# Substitutions in a minibinder against a CsoR family regulator

The target is a CsoR family transcriptional regulator from Bacillota.

Target sequence: MNSEKQVHSHVHDQEQAHSHVHTHEQTQAVLNRMSRAIGHMEAVKRMVEDNRDCSEVLIQIAAVRSAINNIGKLILEDHISHCIVDAVEHGDSQALEDLKNAIEQFVK

Starting binder sequence: NPNSSASLEIIAEIEDFMPILRRVAAKVLKKLRGLVAAAKKRGDDEEARKKERYIELAKELEAELMEFLEEMKRAAQ

A model of the two together, with the target as the first chain:
């Protein structure tokens, strides 16, 4: 029952060795939205198991998709900030091109 | 099909993203202006000029990214 607790402990130890420049508030906001989207998708799974109306299920699927997309926008917002700073410090750099590619992939 | 449901969703995502880019760029510029002010206070004129150049580059990068988003929107139509 507690194997997930061990896995989280190992991942947490490795992540402590790599400090990243993120505000605690931004990280917590992303995690909270992720938790809500996960819970929402689990509720939709139960609706399918209970043979709820297909139209009702599809409305909920669309809501989960929108929530996931908003999570991606929050993550990209932070990434854009770092990429602009990095590009400015190094001039015209690979960071700008990488950012354009990330935006294109996310919108596609 | 430029008027498909998928095309309209992509255009809406790009349009929603534009104010996000503007807000992020404004935060970066505000931070850089604070660094210029701090450098001037301690008499570090070389660092102040360097950060002033960074402000100009950040403005240029924002404009380039906004044009990139506009081109993506046009391509999705």
């Amino acid at each position: 029952m507690n194997s997930e607790k061990q896995v989280h402990s190992h991942v947490h130890d490795q992540e402590q060795a790599h400090s990243h420049v993120h505000t605690h508030e931004q990280t917590q906001a992303v995690l909270n939205r992720m938790s809500r989207a996960i819970g929402h998708m689990e509720a939709v799974k139960r609706m399918v198991e209970d043979n709820r109306d297909c139209s009702e299920v599809l409305i909920q699927i669309a809501a989960v998709r929108s929530a996931i997309n908003n999570i991606g926008k929050l993550i990209l917002e932070d990434h854009i900030s770092h990429c602009i700073v990095d590009a400015v410090e190094h001039g015209d750099s690979q960071a700008l091109e990488d950012l354009k590619n990330a935006i294109e992939q996310f919108v596609k | 099909n430029p008027n498909s449901s998928a095309s309209l969703e992509i255009i809406a995502e790009i349009e929603d993203f534009m104010p996000i880019l503007r807000r992020v760029a404004a935060k970066v510029l505000k931070k850089l202006r604070g660094l210029v002010a701090a450098a001037k206070k301690r008499g570090d004129d070389e660092e102040a000029r360097k950060k002033e150049r960074y402000i100009e580059l950040a403005k240029e990068l924002e404009a380039e990214l906004m044009e990139f988003l506009e081109e993506m929107k046009r391509a999705a139509q």

All structures and effects described here are computed, not measured by experiment.

## Round 1: F17L

The starting binder is the first template. Its F17, in helix 1, rests against target L76, I80 and I103. The F17L variant is predicted to be a much stronger binder and becomes the template.

L17 keeps only target L76, while binder F68 and M72 now reach target I103, and binder D16 settles against target K73. The smaller side chain may let helix 2 take over the hydrophobic surface that the ring covered.

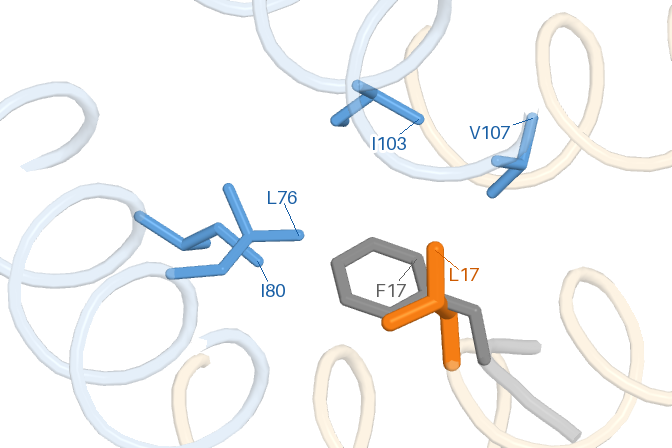
F17L with target L76, I80, I103 and V107, showing the old side chain in gray, the new one in orange and target residues in blue. Each close-up shows one of several predicted models, with close polar atoms joined by dashes; the text goes by what most predictions agree on, which may be fewer bonds.

## Round 2: M72H

Binder M72, in helix 2, touches target I103 and E104. Judged against the template, M72H confers diminished predicted binding and is dropped.

H72 hydrogen-bonds to target E104 but loses I103, and binder K27 gains a salt bridge to target E77. These polar gains apparently do not repay the lost hydrophobic contact.

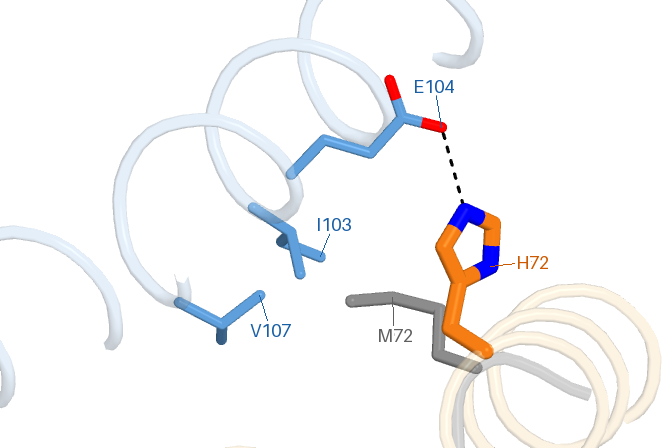
M72H with target I103, E104 and V107.

## Round 3: F68L

Binder F68, in helix 2, lies across target K100, I103 and E104. F68L appears to impair modelled binding severely, so F68 stays.

The variant cannot be placed reliably on the target, leaving no contacts to interpret. Leucine may be too small to replace the ring's broad face.

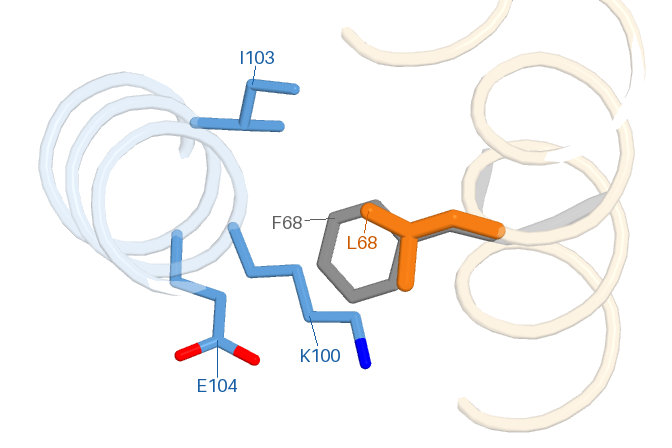
F68L with target K100, I103 and E104.

## Round 4: I14S

Binder I14, in helix 1, contacts target V107. The prediction marks I14S as probably a far worse binder, and it is set aside.

No trustworthy bound arrangement emerges here either. A small, polar serine would presumably cover the target's valine poorly.

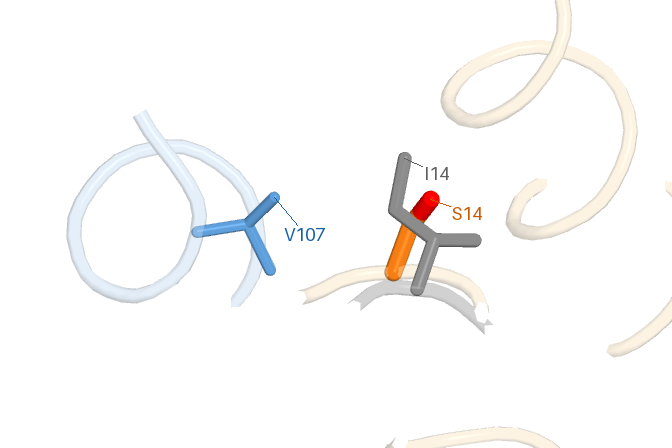
I14S beside target V107.

## Round 5: I20K

Binder I20, in helix 1, leans on target E77. The I20K variant is predicted to bind much more weakly than the template and is not kept.

K20 lies against target K73 instead of pairing with E77. Binder R23 loses its salt bridge to target E77, and binder D16 and L65 lose packing against target K73 and K100, respectively. An extra positive charge probably upsets the neighbouring charge pairs.

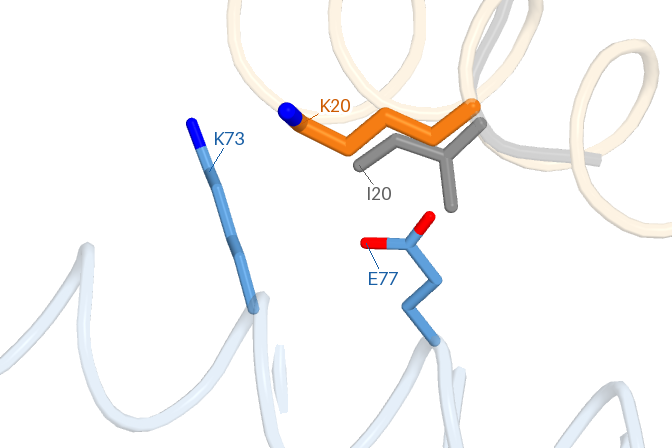
I20K with target K73 and E77.

## Round 6: L65Y

Binder L65, in helix 2, sits among target L96, L99 and K100. Relative to the template, L65Y confers greatly diminished computed binding and is discarded.

Y65 retains both target leucines but loses K100, and binder E13 parts from target V107. The site may be too snug for a bulky ring with a polar tip.

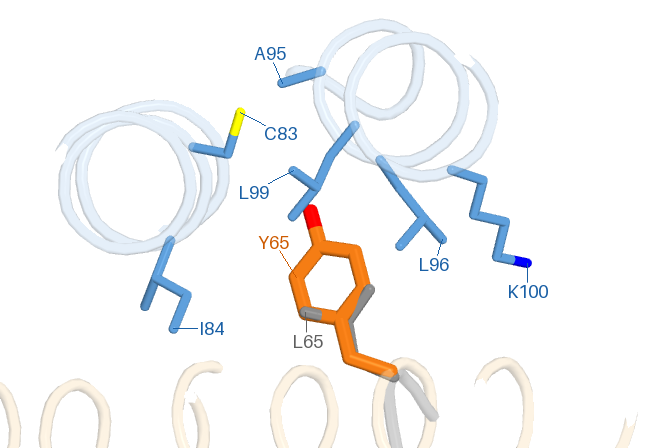
L65Y with target I84, L96, L99 and K100.

## Round 7: F68Q

Glutamine replaces binder F68, whose ring meets target K100, I103 and E104. In the model, F68Q appears to impair binding greatly, and the template stands.

Q68 touches target K100 and hydrogen-bonds to its backbone, but gives up I103 and E104. Binder L17 and M72 gain target F106 and V107, respectively, while binder E13 and L65 lose V107 and K100. A hydrogen bond seems a poor exchange for broad nonpolar coverage.

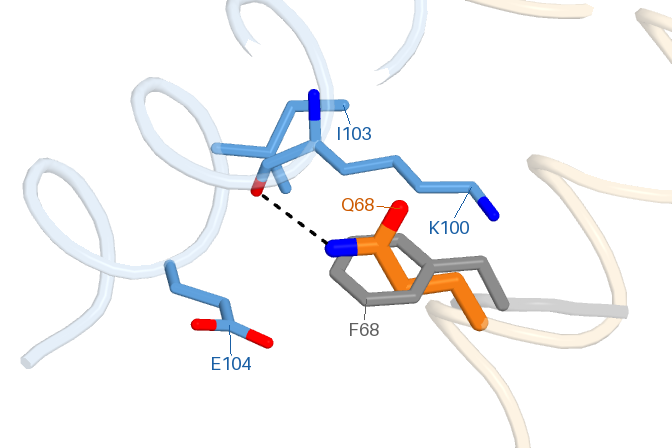
F68Q with target K100, I103 and E104.

## Round 8: F68M

Methionine takes the place of binder F68 over target K100, I103 and E104. By computation, F68M is probably a much worse binder, so it is dropped.

M68 holds target K100 and I103 but not E104. Binder L17 gains target F106, and target V107 trades binder E13 for M72. Hydrophobicity alone looks insufficient at this position, which may need a flat, rigid ring.

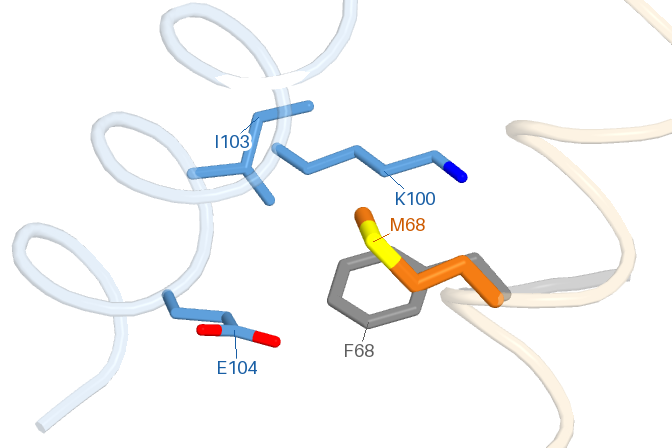
F68M with target K100, I103 and E104.

## Round 9: V28Y

Binder V28, in helix 1, touches target V85. The V28Y variant is predicted to be a stronger binder and becomes the template, which now carries F17L/V28Y.

Y28 spreads over target I84, V85, V88 and E89 and hydrogen-bonds to E89. Binder L57 gains target V88, and binder L65 gains target I84. Tyrosine plausibly suits this patch because its ring covers the hydrophobic residues while its hydroxyl reaches the acidic edge.

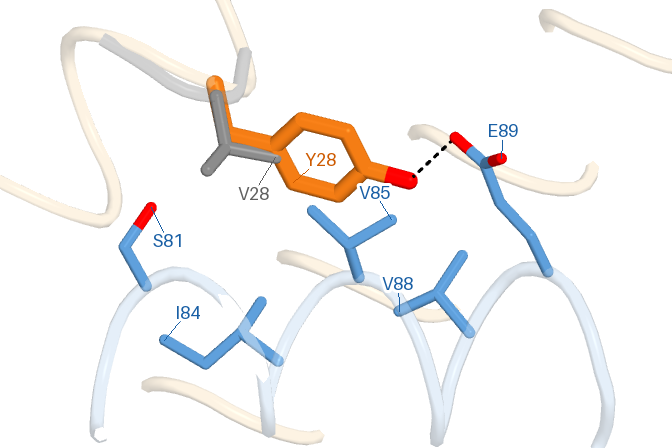
V28Y with target I84, V85, V88 and E89.

## Round 10: L21A/Y28L

In binder helix 1, L21 only grazes target I80 and I84, while Y28 covers target I84, V85, V88 and E89. Judged against the template, L21A/Y28L confers sharply diminished predicted binding, and neither substitution is kept.

A21 has no consistent target contact, and L28 retains only V85. Binder L61 moves from target I84 and L96 to A87, binder L65 loses I84, and binder E64 gains L96. Uncovering target I84 may contribute, but this round cannot separate the two substitutions.

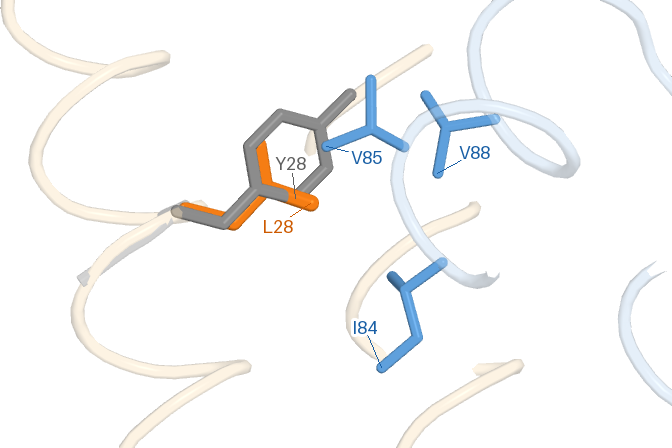
Y28L with target I84, V85 and V88, the old binder superimposed on the new pose.

## Round 11: I14M/Y28V

Binder I14 meets target V107, and binder Y28 spans the target patch from I84 to E89. I14M/Y28V appears to impair predicted binding heavily, leaving the template unchanged.

M14 still reaches target V107, but V28 merely brushes S81, I84 and V85, with no hydrogen bond to E89. Among other shifts, binder M72 loses target I103. Removing tyrosine likely explains part of the loss, given round 9; the share of I14M is unknown.

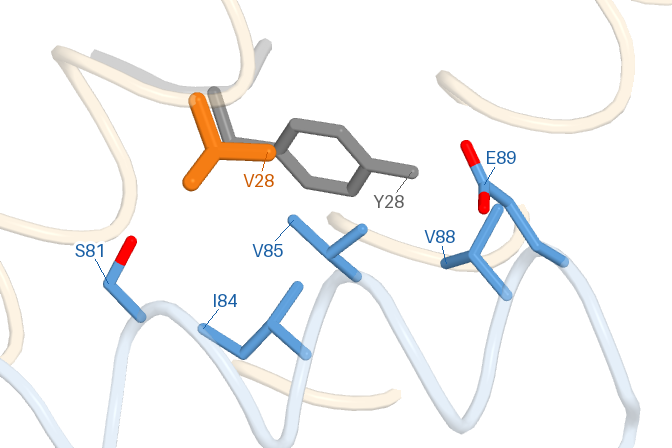
Y28V with target S81, I84, V85, V88 and E89.

## Round 12: L17F

Binder L17, which touches target L76, reverts to phenylalanine with Y28 now present. The model rates L17F as probably a worse binder, so leucine stays.

F17 reaches target L76, I80, F106 and V107, yet binder F68 loses target I103. As in round 1, a ring here seems to obstruct helix 2 packing, outweighing its own wider contacts.

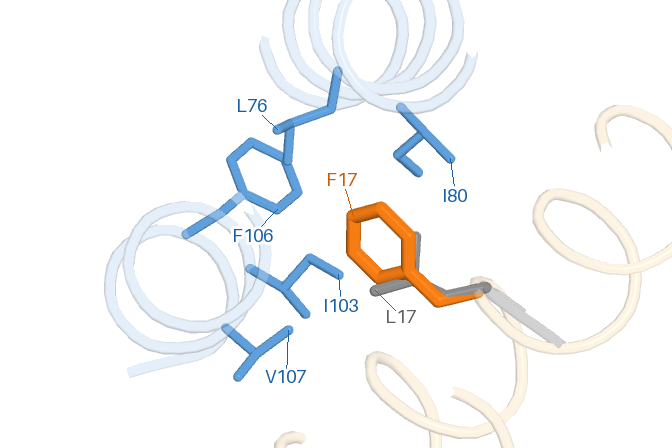
L17F with target L76, I80, I103, F106 and V107.

## Round 13: F68W

Tryptophan replaces binder F68 against target K100, I103 and E104. The F68W variant is about the same as the template in predicted binding and is not adopted.

W68 preserves those contacts, which supports a preference for an aromatic face. Binder L65 loses target K100 and binder M72 loses target I103, perhaps offsetting any benefit of the larger ring.

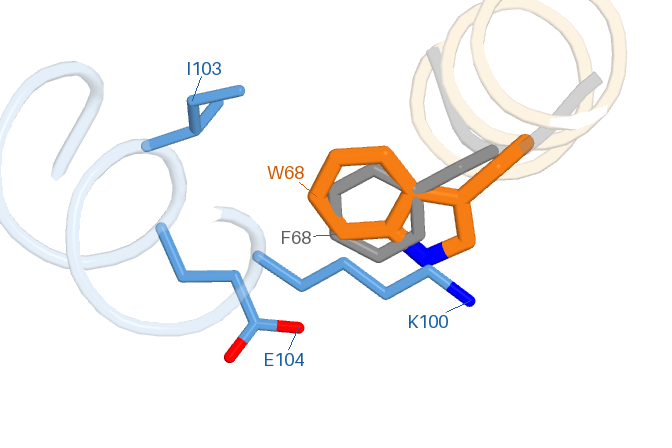
F68W with target K100, I103 and E104.

## Round 14: E13N

Binder E13, in helix 1, hydrogen-bonds to target N69 and touches V107. Compared with the template, E13N confers essentially no change in computed binding and is not carried forward.

N13 keeps both interactions, and binder L17 picks up target F106. The negative charge therefore seems dispensable.

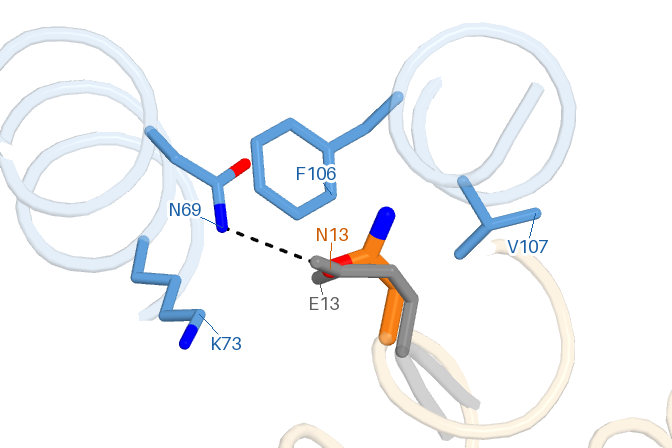
E13N with target N69, K73, F106 and V107.

## Round 15: Y28L

Binder Y28, covering target I84, V85 and V88 and hydrogen-bonded to E89, changes to leucine on its own. Y28L appears to impair modelled binding, so tyrosine remains.

L28 only skims target I84 and V85, and binder L61 shifts from target I84 to A87. The loss probably reflects tyrosine's missing reach and hydroxyl. It is smaller than in round 10, suggesting that L21A adds a cost there despite L21's faint contacts.

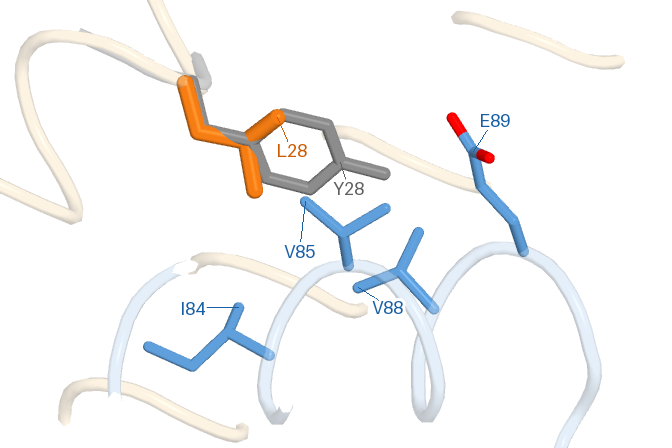
Y28L with target I84, V85, V88 and E89.

## Round 16: E64Y

Binder E64, in helix 2, forms a salt bridge with target K100. By prediction, E64Y is probably a neutral change, and the template keeps E64.

Y64 lies against target L96 and K100 and hydrogen-bonds to the lysine, which binder L65 no longer touches. The new interactions may roughly balance those lost.

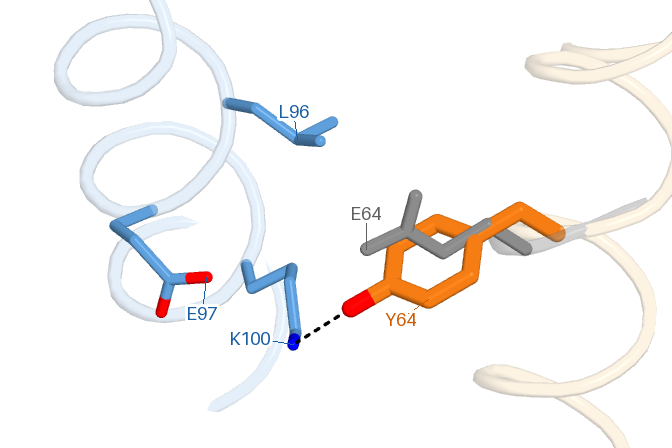
E64Y with target L96, E97 and K100.

## Round 17: E13L/L61V

Binder E13 hydrogen-bonds to target N69 and meets V107, while binder L61, in helix 2, contacts target I84 and L96. The E13L/L61V variant is predicted to be a stronger binder than the template, and both substitutions are kept.

L13 rests against target N69, F106 and V107, and V61 retains I84 and L96. Binder E9 gains a salt bridge to target R65, and binder I10 reaches target V107. Better hydrophobic coverage near the target's C terminus is a plausible reason, but neither substitution is tested alone, so the gain belongs to the pair.

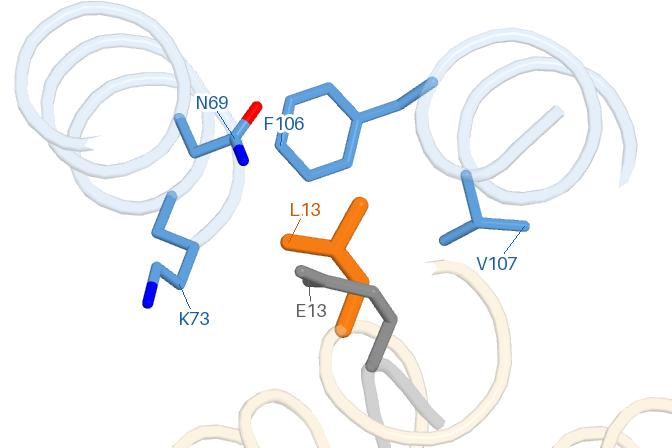
E13L with target N69, K73, F106 and V107.

## The final design and what the target favors

The best design overall carries E13L/F17L/V28Y/L61V. Its interface is modelled with confidence, and its predicted binding is far better than the starting binder's.

Final sequence: NPNSSASLEIIALIEDLMPILRRVAAKYLKKLRGLVAAAKKRGDDEEARKKERYIELAKEVEAELMEFLEEMKRAAQ

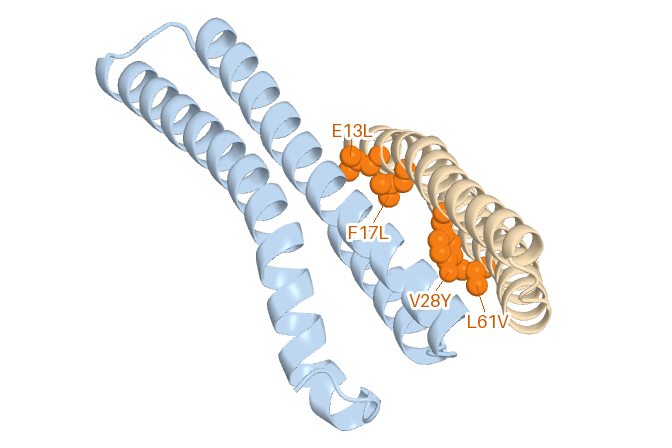
The whole final complex, with the target in pale blue, the binder in pale orange and side chains that differ from the start as orange spheres.

The predictions favor two helices that cover the target's hydrophobic surface with side chains of well-matched size. On binder helix 1, they favor tyrosine at 28 for target I84, V85, V88 and E89, leucine at 17 for target L76, and nonpolar residues at 14, and possibly 13, for target V107. On helix 2, they favor an aromatic ring at 68 and methionine at 72 over target I103, with leucine at 65 against target L96 and L99. Binder E9, D16, R23 and E64 add modelled salt bridges to target R65, K73, E77 and K100, respectively, although position 64 tolerates tyrosine.

In the binder, the predictions disfavor phenylalanine at 17, tyrosine at 65, nonaromatic residues at 28 or 68, lysine at 20 and probably alanine at 21. They also disfavor the polar replacements tried at 14, 68 and 72, even where a new hydrogen bond forms.